# Fitting a minibinder to a Hint domain protein

The starting design is a 63-residue minibinder with three strands and one helix, set against a Hedgehog/Intein (Hint) domain-containing protein from Litoreibacter. All structures and binding effects described here are computed, not measured.

Target sequence: MKHVALTIDGREALLGHVEKFQTMALRANGRVANDDDILPSFANIDDLPEAPANTGMMADTRVATPNGPRRIDELSAGDHVLDAEGRTATVRHVLTTDAPRNAFMLRAPYFGLDHDIVAAPDQRIVVTSDIAEYLFGEETVIMPVWALSDGRRVGHYETRKSDRMYQLQLDTPAPLAIGRCAVSALYKDGATQGRVLSDEEARCFATEHRSGYHN

Starting design: SLPTYIIEVIFKKIGKDEVMVSIYTILDGNIIAPLILILSDEESDEFAEETEREFGVKVEDVN

Backbone model:
């Protein structure tokens, strides 16, 4: 038996390697043993998760499940979790990355949280806010946690070198439930359910949020 | 940091002039997106050599 392993950083590099292996397989003119293929191709390659940079939550984040809250670092592919509407979703993948040094602590009970969580700056959550209604004509929007930083409800958190950020890829584009807080998870094709603010809109929100004192 | 993927390529002799070449994509210990081929002995050797050349790696014997 012969073996080789390739370590690949990032989805774009992975897809480049996958394309190369598919080309090599076509030239080999062998028969494909996958159930899905008339031509050599990777099964389910279009379902591969893509994790945006600086996203995720720390290991002790408790995710709502049908059997009660569970630590995100204790979940595996095939486990069941609750979406923000209380429906059961299946975990497709659990992704981990090195934690960025500069993260944010979101304090319970704000945003519907049932416990304090630490999230990477670009981790998105669903926010209902009079500021969003004023700026965008929509009171319920999705934004990165850095835009919520106010030193009170959301403060800076310095991670350690050993800390990891966790994300879930689900079988639904719906947000994940952490208590009653809706937190963006991953879905194939990058689809997201809801009104996602652009970086420019998030900066506008952050400016008003820091200058204002109402929820 | 970007997510880290592993592509694992396994060559297993399964019969006379038949080598099963299994190409797994692995994320966090979970196998995703497998590609499985049945090649001749010669085709499998050429595939291994091309893998080494293309990606700058060495295909090793494993027991």
């Amino acid at each position: 038996m012969k073996h080789v392993a390739l370590t690949i950083d990032g989805r774009e590099a992975l897809l480049g390697h996958v394309e190369k292996f598919q080309t090599m397989a076509l030239r080999a003119n062998g028969r494909v043993a996958n159930d899905d293929d008339i031509l050599p191709s990777f099964a389910n390659i279009d379902d591969l998760p893509e994790a945006p940079a600086n996203t995720g939550m720390m290991a002790d984040t408790r995710v709502a499940t049908p059997n009660g809250p569970r630590r995100i670092d204790e979940l595996s592919a095939g486990d069941h979790v609750l979406d923000a509407e209380g429906r059961t979703a299946t975990v497709r993948h659990v992704l981990t990355t090195d934690a960025p040094r500069n993260a944010f602590m979101l304090r319970a009970p704000y945003f519907g949280l049932d416990h304090d969580i630490v999230a990477a700056p670009d981790q998105r959550i669903v926010v209902t806010s009079d500021i969003a209604e004023y700026l965008f004509g929509e009171e319920t929007v999705i934004m990165p946690v850095w835009a919520l930083s106010d030193g009170r409800r959301v403060g800076h958190y310095e991670t350690r070198k050993s800390d990891r950020m966790y994300q879930l890829q689900l079988d639904t584009p719906a947000p994940l439930a952490i208590g009653r807080c809706a937190v963006s998870a991953l879905y194939k094709d990058g689809a997201t359910q809801g009104r996602v603010l652009s970086d420019e809109e998030a900066r506008c929100f952050a400016t008003e949020h820091r200058s204002g004192y109402h929820n | 940091s970007l997510p880290t993927y592993i592509i694992e390529v396994i060559f297993k002799k399964i019969g006379k002039d038949e080598v099963m070449v299994s190409i797994y994509t692995i994320l966090d210990g979970n196998i995703i997106a497998p590609l499985i081929l049945i090649l001749s002995d010669e085709e499998s050797d050429e595939f291994a050599e091309e893998t080494e050349r293309e990606f700058g790696v060495k295909v090793e014997d494993v027991n």

The binder's first strand pairs, backbone to backbone, with the target's N-terminal strand, while its third strand follows the target loop around R31 to N34. Between these edges, side chains from the binder's sheet and helix cover a target helix bearing L14, F21 and M24.

Each mutant is built from and compared with the baseline, the best design so far. Residues belong to the binder unless marked as the target's.

## Around the target helix

What does F47L do in the binder's helix? It is predicted to destabilize the complex severely. F47 rests against target F21 and M24, whereas the leucine mutant cannot be placed reliably on the target. Leucine is still hydrophobic, so the size or flat face of the aromatic ring probably matters here. F47 stays.

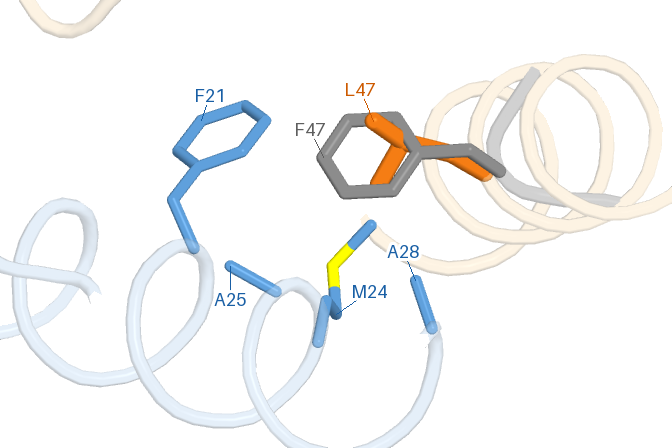
F47L overlaid on the baseline pose near target F21, M24, A25 and A28, with the old side chain gray, the new one orange and target residues blue. Each close-up shows one of several predicted models, with close polar atoms joined by dashes; the description keeps to bonds found in a majority of the models.

How does I7Y fare in the first strand? This mutant scores far below the baseline and is dropped. I7 pairs its backbone with target L6 and nestles among target L6, I8, L14 and F21. With tyrosine, no dependable binding arrangement emerges. A bulky ring with a polar tip is likely hard to fit into this hydrophobic cluster.

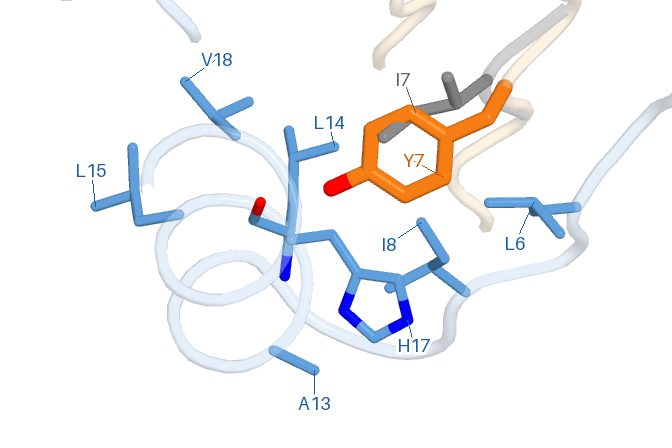
I7Y overlaid on the baseline pose, among target residues including L6, I8, L14 and H17.

## The rim and the sheet

What follows from L2R, near the binder's N-terminus? Predicted affinity hardly moves, and L2 is retained. Leucine lies against target D9 and G10, while arginine keeps only the contact with target G10. Although an aspartate is close, no salt bridge appears: neighbouring opposite charges do not necessarily pair.

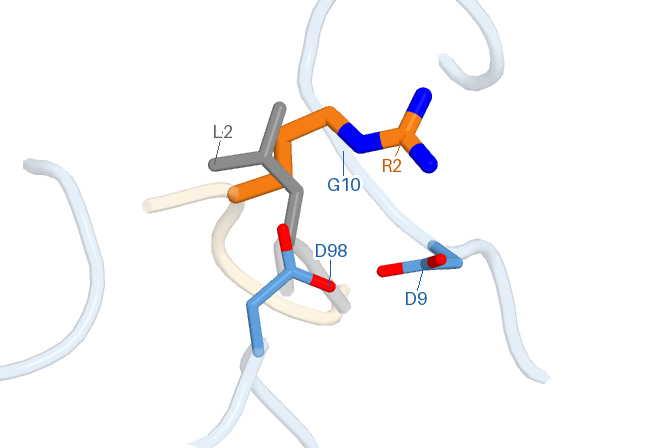
L2R beside target D9, G10 and D98.

What happens with K12E/L27K, in the first and second strands? The pair scores level with the baseline and is not adopted. Position 12 has no lasting target contact with either charge. L27 leans on target L95, whereas lysine only grazes target L48. Elsewhere, E43 gains contact with target N29, I32 loses target H93, and A33 loses target F42 and I45. These shifts may be minor or may offset one another.

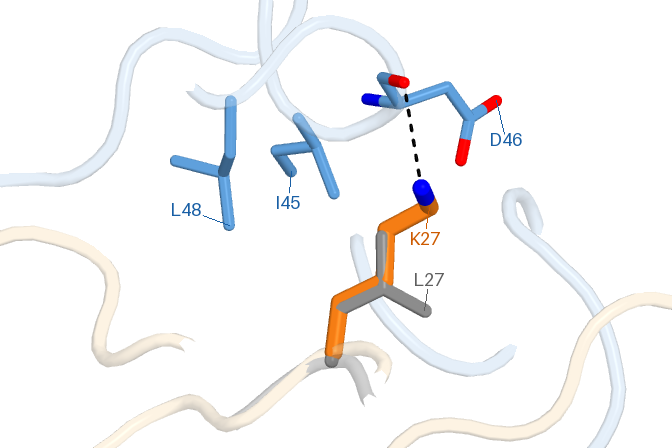
L27K near target I45, D46 and L48, with the old binder overlaid on the new pose.

How does the second strand take E18W? The swap is expected to reduce affinity sharply, so it is discarded. E18 forms a salt bridge with target R31; the mutant has no trustworthy placement. Tryptophan removes a charge and adds a large ring at once, so the lost bridge need not be the cause. The added bulk could be the problem.

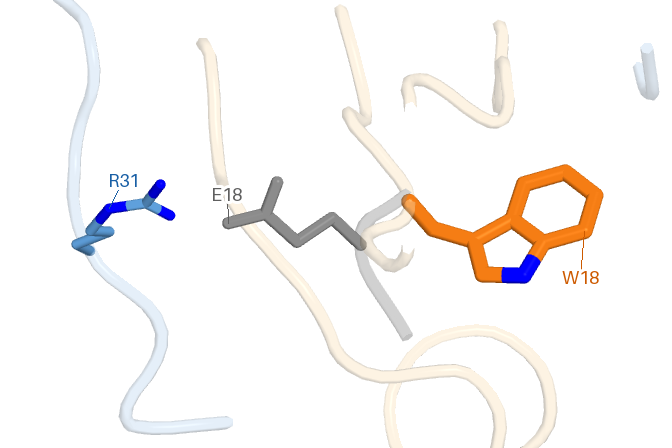
E18W overlaid on the baseline pose beside target R31.

What is the effect of S44A in the helix? The modelled interaction is essentially unchanged, and serine stays. Neither residue holds a steady contact with the target, which suggests that the hydroxyl contributes little to the interface.

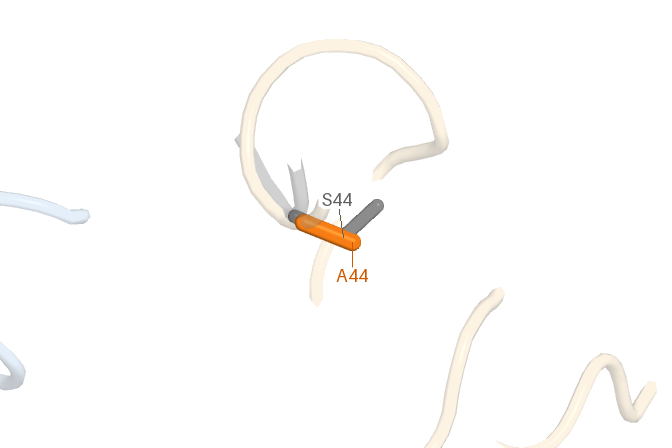
S44A, with no target residue near enough to be drawn.

Where does F11L/I23Q, spanning the first two strands, leave the design? The modelled interaction gets much weaker, and neither swap is kept. F11 lies along target K2 and shares a backbone hydrogen bond with it, while I23 touches target F21 and F42. The mutant's position is too uncertain to assign contacts. A polar glutamine between aromatic rings is a plausible cost, but its effect cannot be separated from that of shrinking F11.

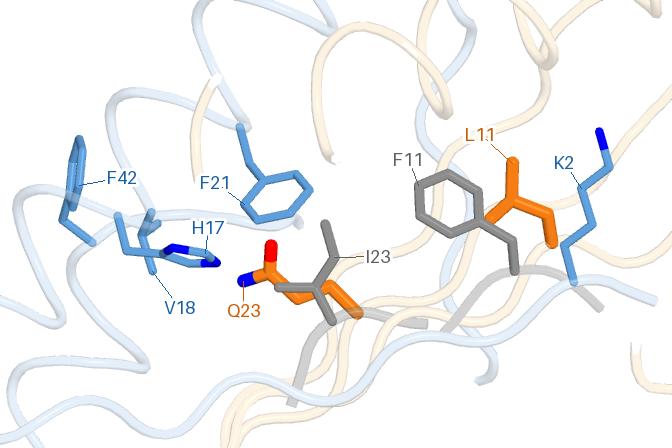
F11L/I23Q with target K2, H17, V18, F21 and F42.

## Along the binder's helix

What comes of E54S? No appreciable change in affinity is expected, and the baseline stands. E54 lies against target K20 and forms a salt bridge with it; the shorter serine merely brushes target K20 and M24. The bridges from E18 to target R31 and from E50 to target R27 also disappear. These charge pairs seem to add little, perhaps because water competes for them.

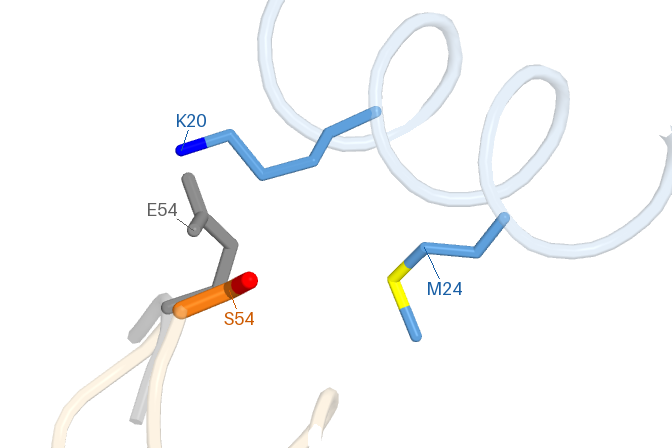
E54S next to target K20 and M24.

And E43Q, toward the other end of the helix? It is predicted to stabilize the complex and becomes the new baseline. Glutamate only skims target A28 and N29, but glutamine hydrogen-bonds to the backbone of target A28. Its amide can donate a hydrogen bond to a carbonyl, as a charged glutamate cannot, which probably explains the gain. E54 also picks up contact with target M24, while E18 loses its bridge to target R31, again suggesting that this bridge is dispensable.

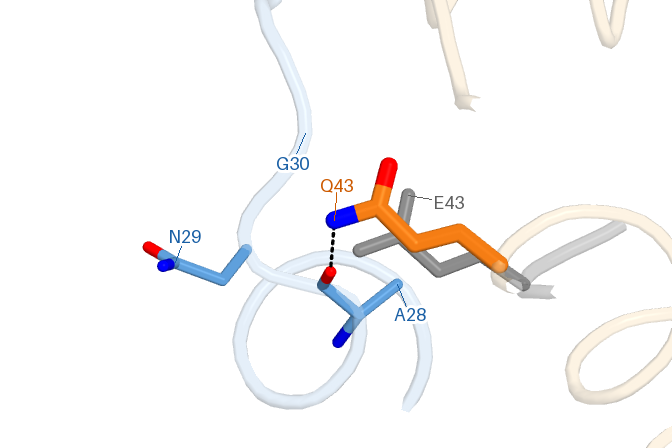
E43Q beside target A28, N29 and G30.

## The edge strands

How does Y5W/I36F, with a swap in each edge strand, compare? It scores far below the baseline and is set aside. Y5 pairs with the backbone of target I8 and contacts target G10, R11, L14 and L48. I36 sits against target A33, and its backbone bonds to target A33 and N34. The mutant finds no convincing docked position. Either larger side chain might disturb the backbone pairing, but neither is tested alone.

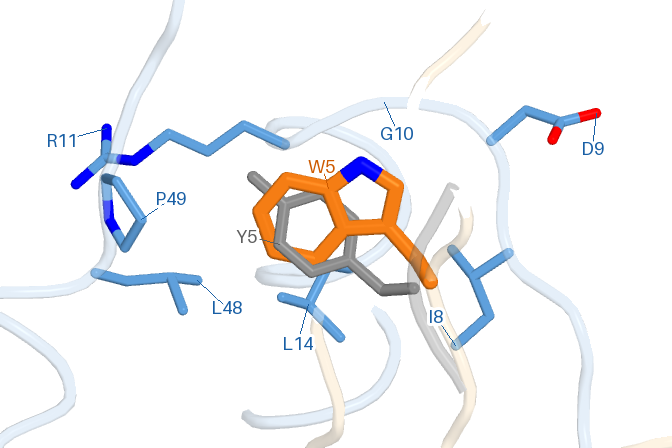
Y5W overlaid on the baseline pose, near target residues including I8, G10, R11, L14 and L48.

What does P34S do in the third strand? The modelled interaction gets stronger, and the swap is carried forward. Proline touches target A43 and makes backbone hydrogen bonds with target N34 and A43. Serine keeps the bond to target N34 and trades target A43 for backbone pairing with target P40 and F42. Its hydroxyl also bonds to target N34 and the backbone of target P40.

Serine offers a backbone NH and a hydroxyl, both absent from proline, and these likely suit the loop's polar groups. Nearby, I31 gains contact with target L39 and I36 with target N34, while L27, L35 and E54 lose contact with target P49, P40 and M24, respectively.

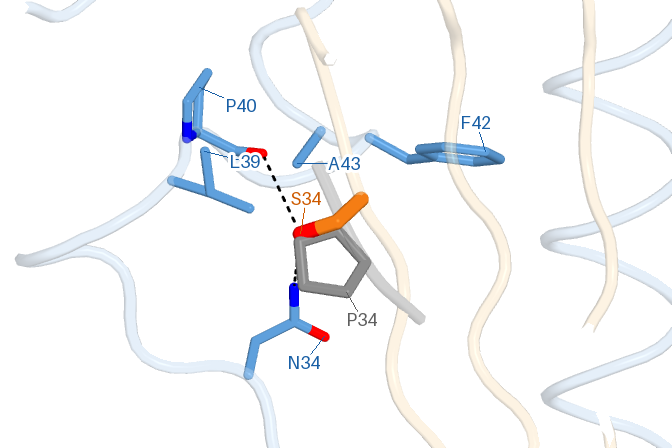
P34S among target N34, L39, P40, F42 and A43.

## The hydrophobic centre and its margins

What results from T51I in the helix? The mutant scores about the same as the baseline, which keeps threonine. T51 touches target F21, and isoleucine reaches target M24 as well. However, F47 loses its contact with target F21, so the extra bulk may simply redistribute the packing.

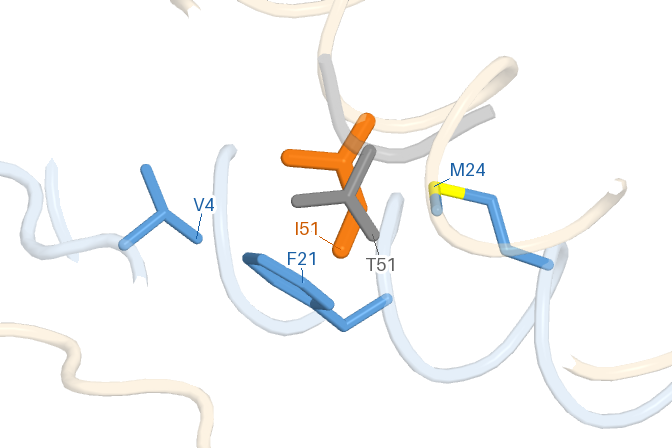
T51I with target V4, F21 and M24.

How does T25V/E50V, in the second strand and the helix, turn out? Together the swaps are expected to enhance affinity, and both enter the baseline. V25 retains threonine's contact with target L14 and adds target F42. V50 stays against target M24 but gives up glutamate's salt bridge to target R27. Meanwhile, E8 loses its hydrogen bond and packing with target H3, and F47 loses contact with target F21. Both valines plausibly suit their nonpolar neighbours, but neither can be credited separately.

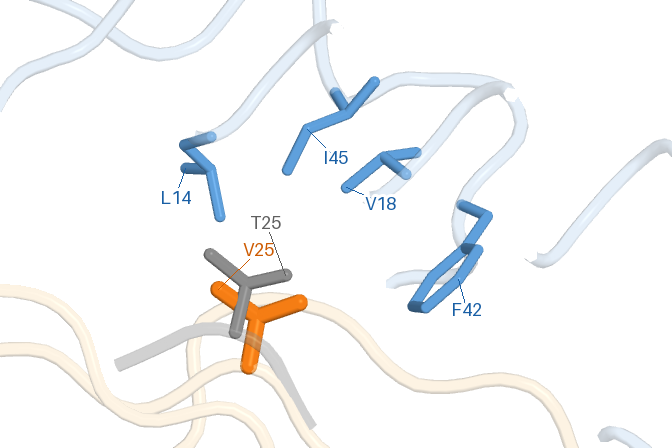
T25V among target L14, V18, F42 and I45.

What about T4I, at the start of the first strand? Predicted stability holds steady, and T4 remains. Threonine hydrogen-bonds to target D9, while isoleucine makes only glancing contact with target T7, I8 and D9. That hydrogen bond appears to matter little.

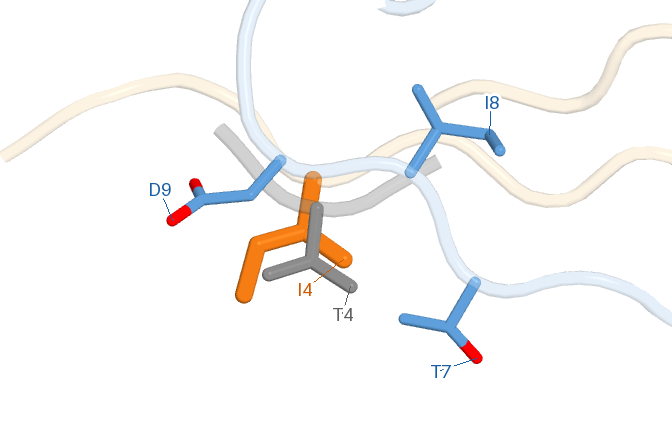
T4I alongside target T7, I8 and D9.

What does the charge reversal D61R do in the binder's tail? It leaves expected affinity much as it is and is not taken up. Aspartate scarcely reaches target M1 and K2, and arginine brings a positive charge close to that of target K2. The tail may be mobile enough to soften any repulsion.

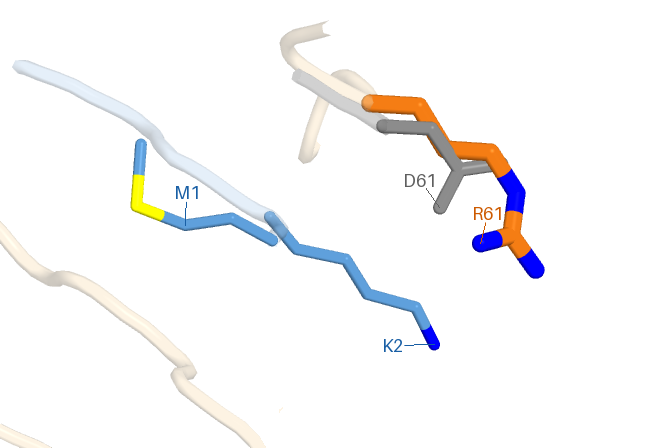
D61R near target M1 and K2.

How does the second strand respond to V25E? The swap is predicted to destabilize the complex greatly, so valine stays. V25 sits against target L14 and F42, whereas the glutamate mutant yields no reliable bound structure. Threonine and valine, both small and uncharged, fit here, suggesting that a longer, charged side chain is costly to bury.

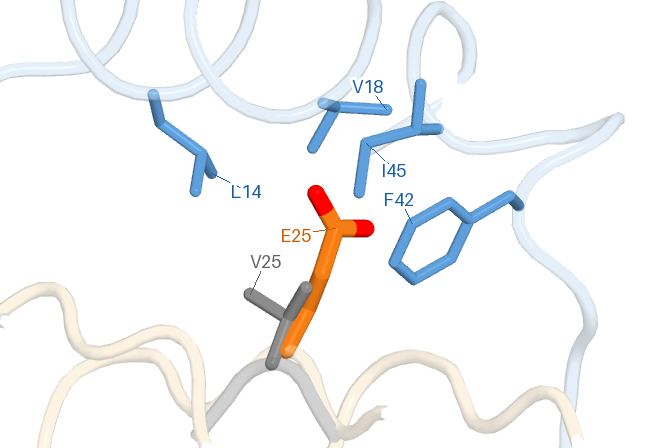
V25E overlaid on the baseline pose among target L14, V18, F42 and I45.

## The whole interface

The best design carries T25V/P34S/E43Q/E50V. It scores far above the starting design, and its interface is predicted with confidence.

Final design: SLPTYIIEVIFKKIGKDEVMVSIYVILDGNIIASLILILSDEQSDEFAEVTEREFGVKVEDVN

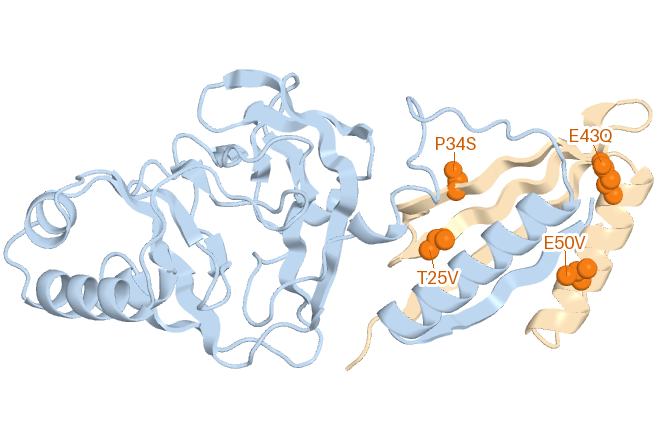
The final complex, with the target pale blue, the binder pale orange and side chains that differ from the start as orange spheres.

The predictions favor a binder that pairs its backbone with the target along both edges of its sheet. Y5, I7, V9 and F11 follow the target's N-terminal strand, while S34, I36 and I38 hold the target loop. Between them, hydrophobic side chains cover target L14, F21, M24 and F42. The preferred choices are isoleucine at binder position 7, phenylalanine at 47 and a small uncharged residue at 25, with valines at 25 and 50 favored as a pair. Polar side chains appear most useful where they can hydrogen-bond to the target's backbone, as serine at 34 and glutamine at 43 do.

Binder positions 2, 4, 44, 51, 54 and 61 tolerate the swaps tried without predicted gain, as do 12 and 27 together, and several salt bridges seem optional. The predictions argue against tyrosine at 7, tryptophan at 18, glutamate at 25 and leucine at 47, and against the combinations F11L/I23Q and Y5W/I36F.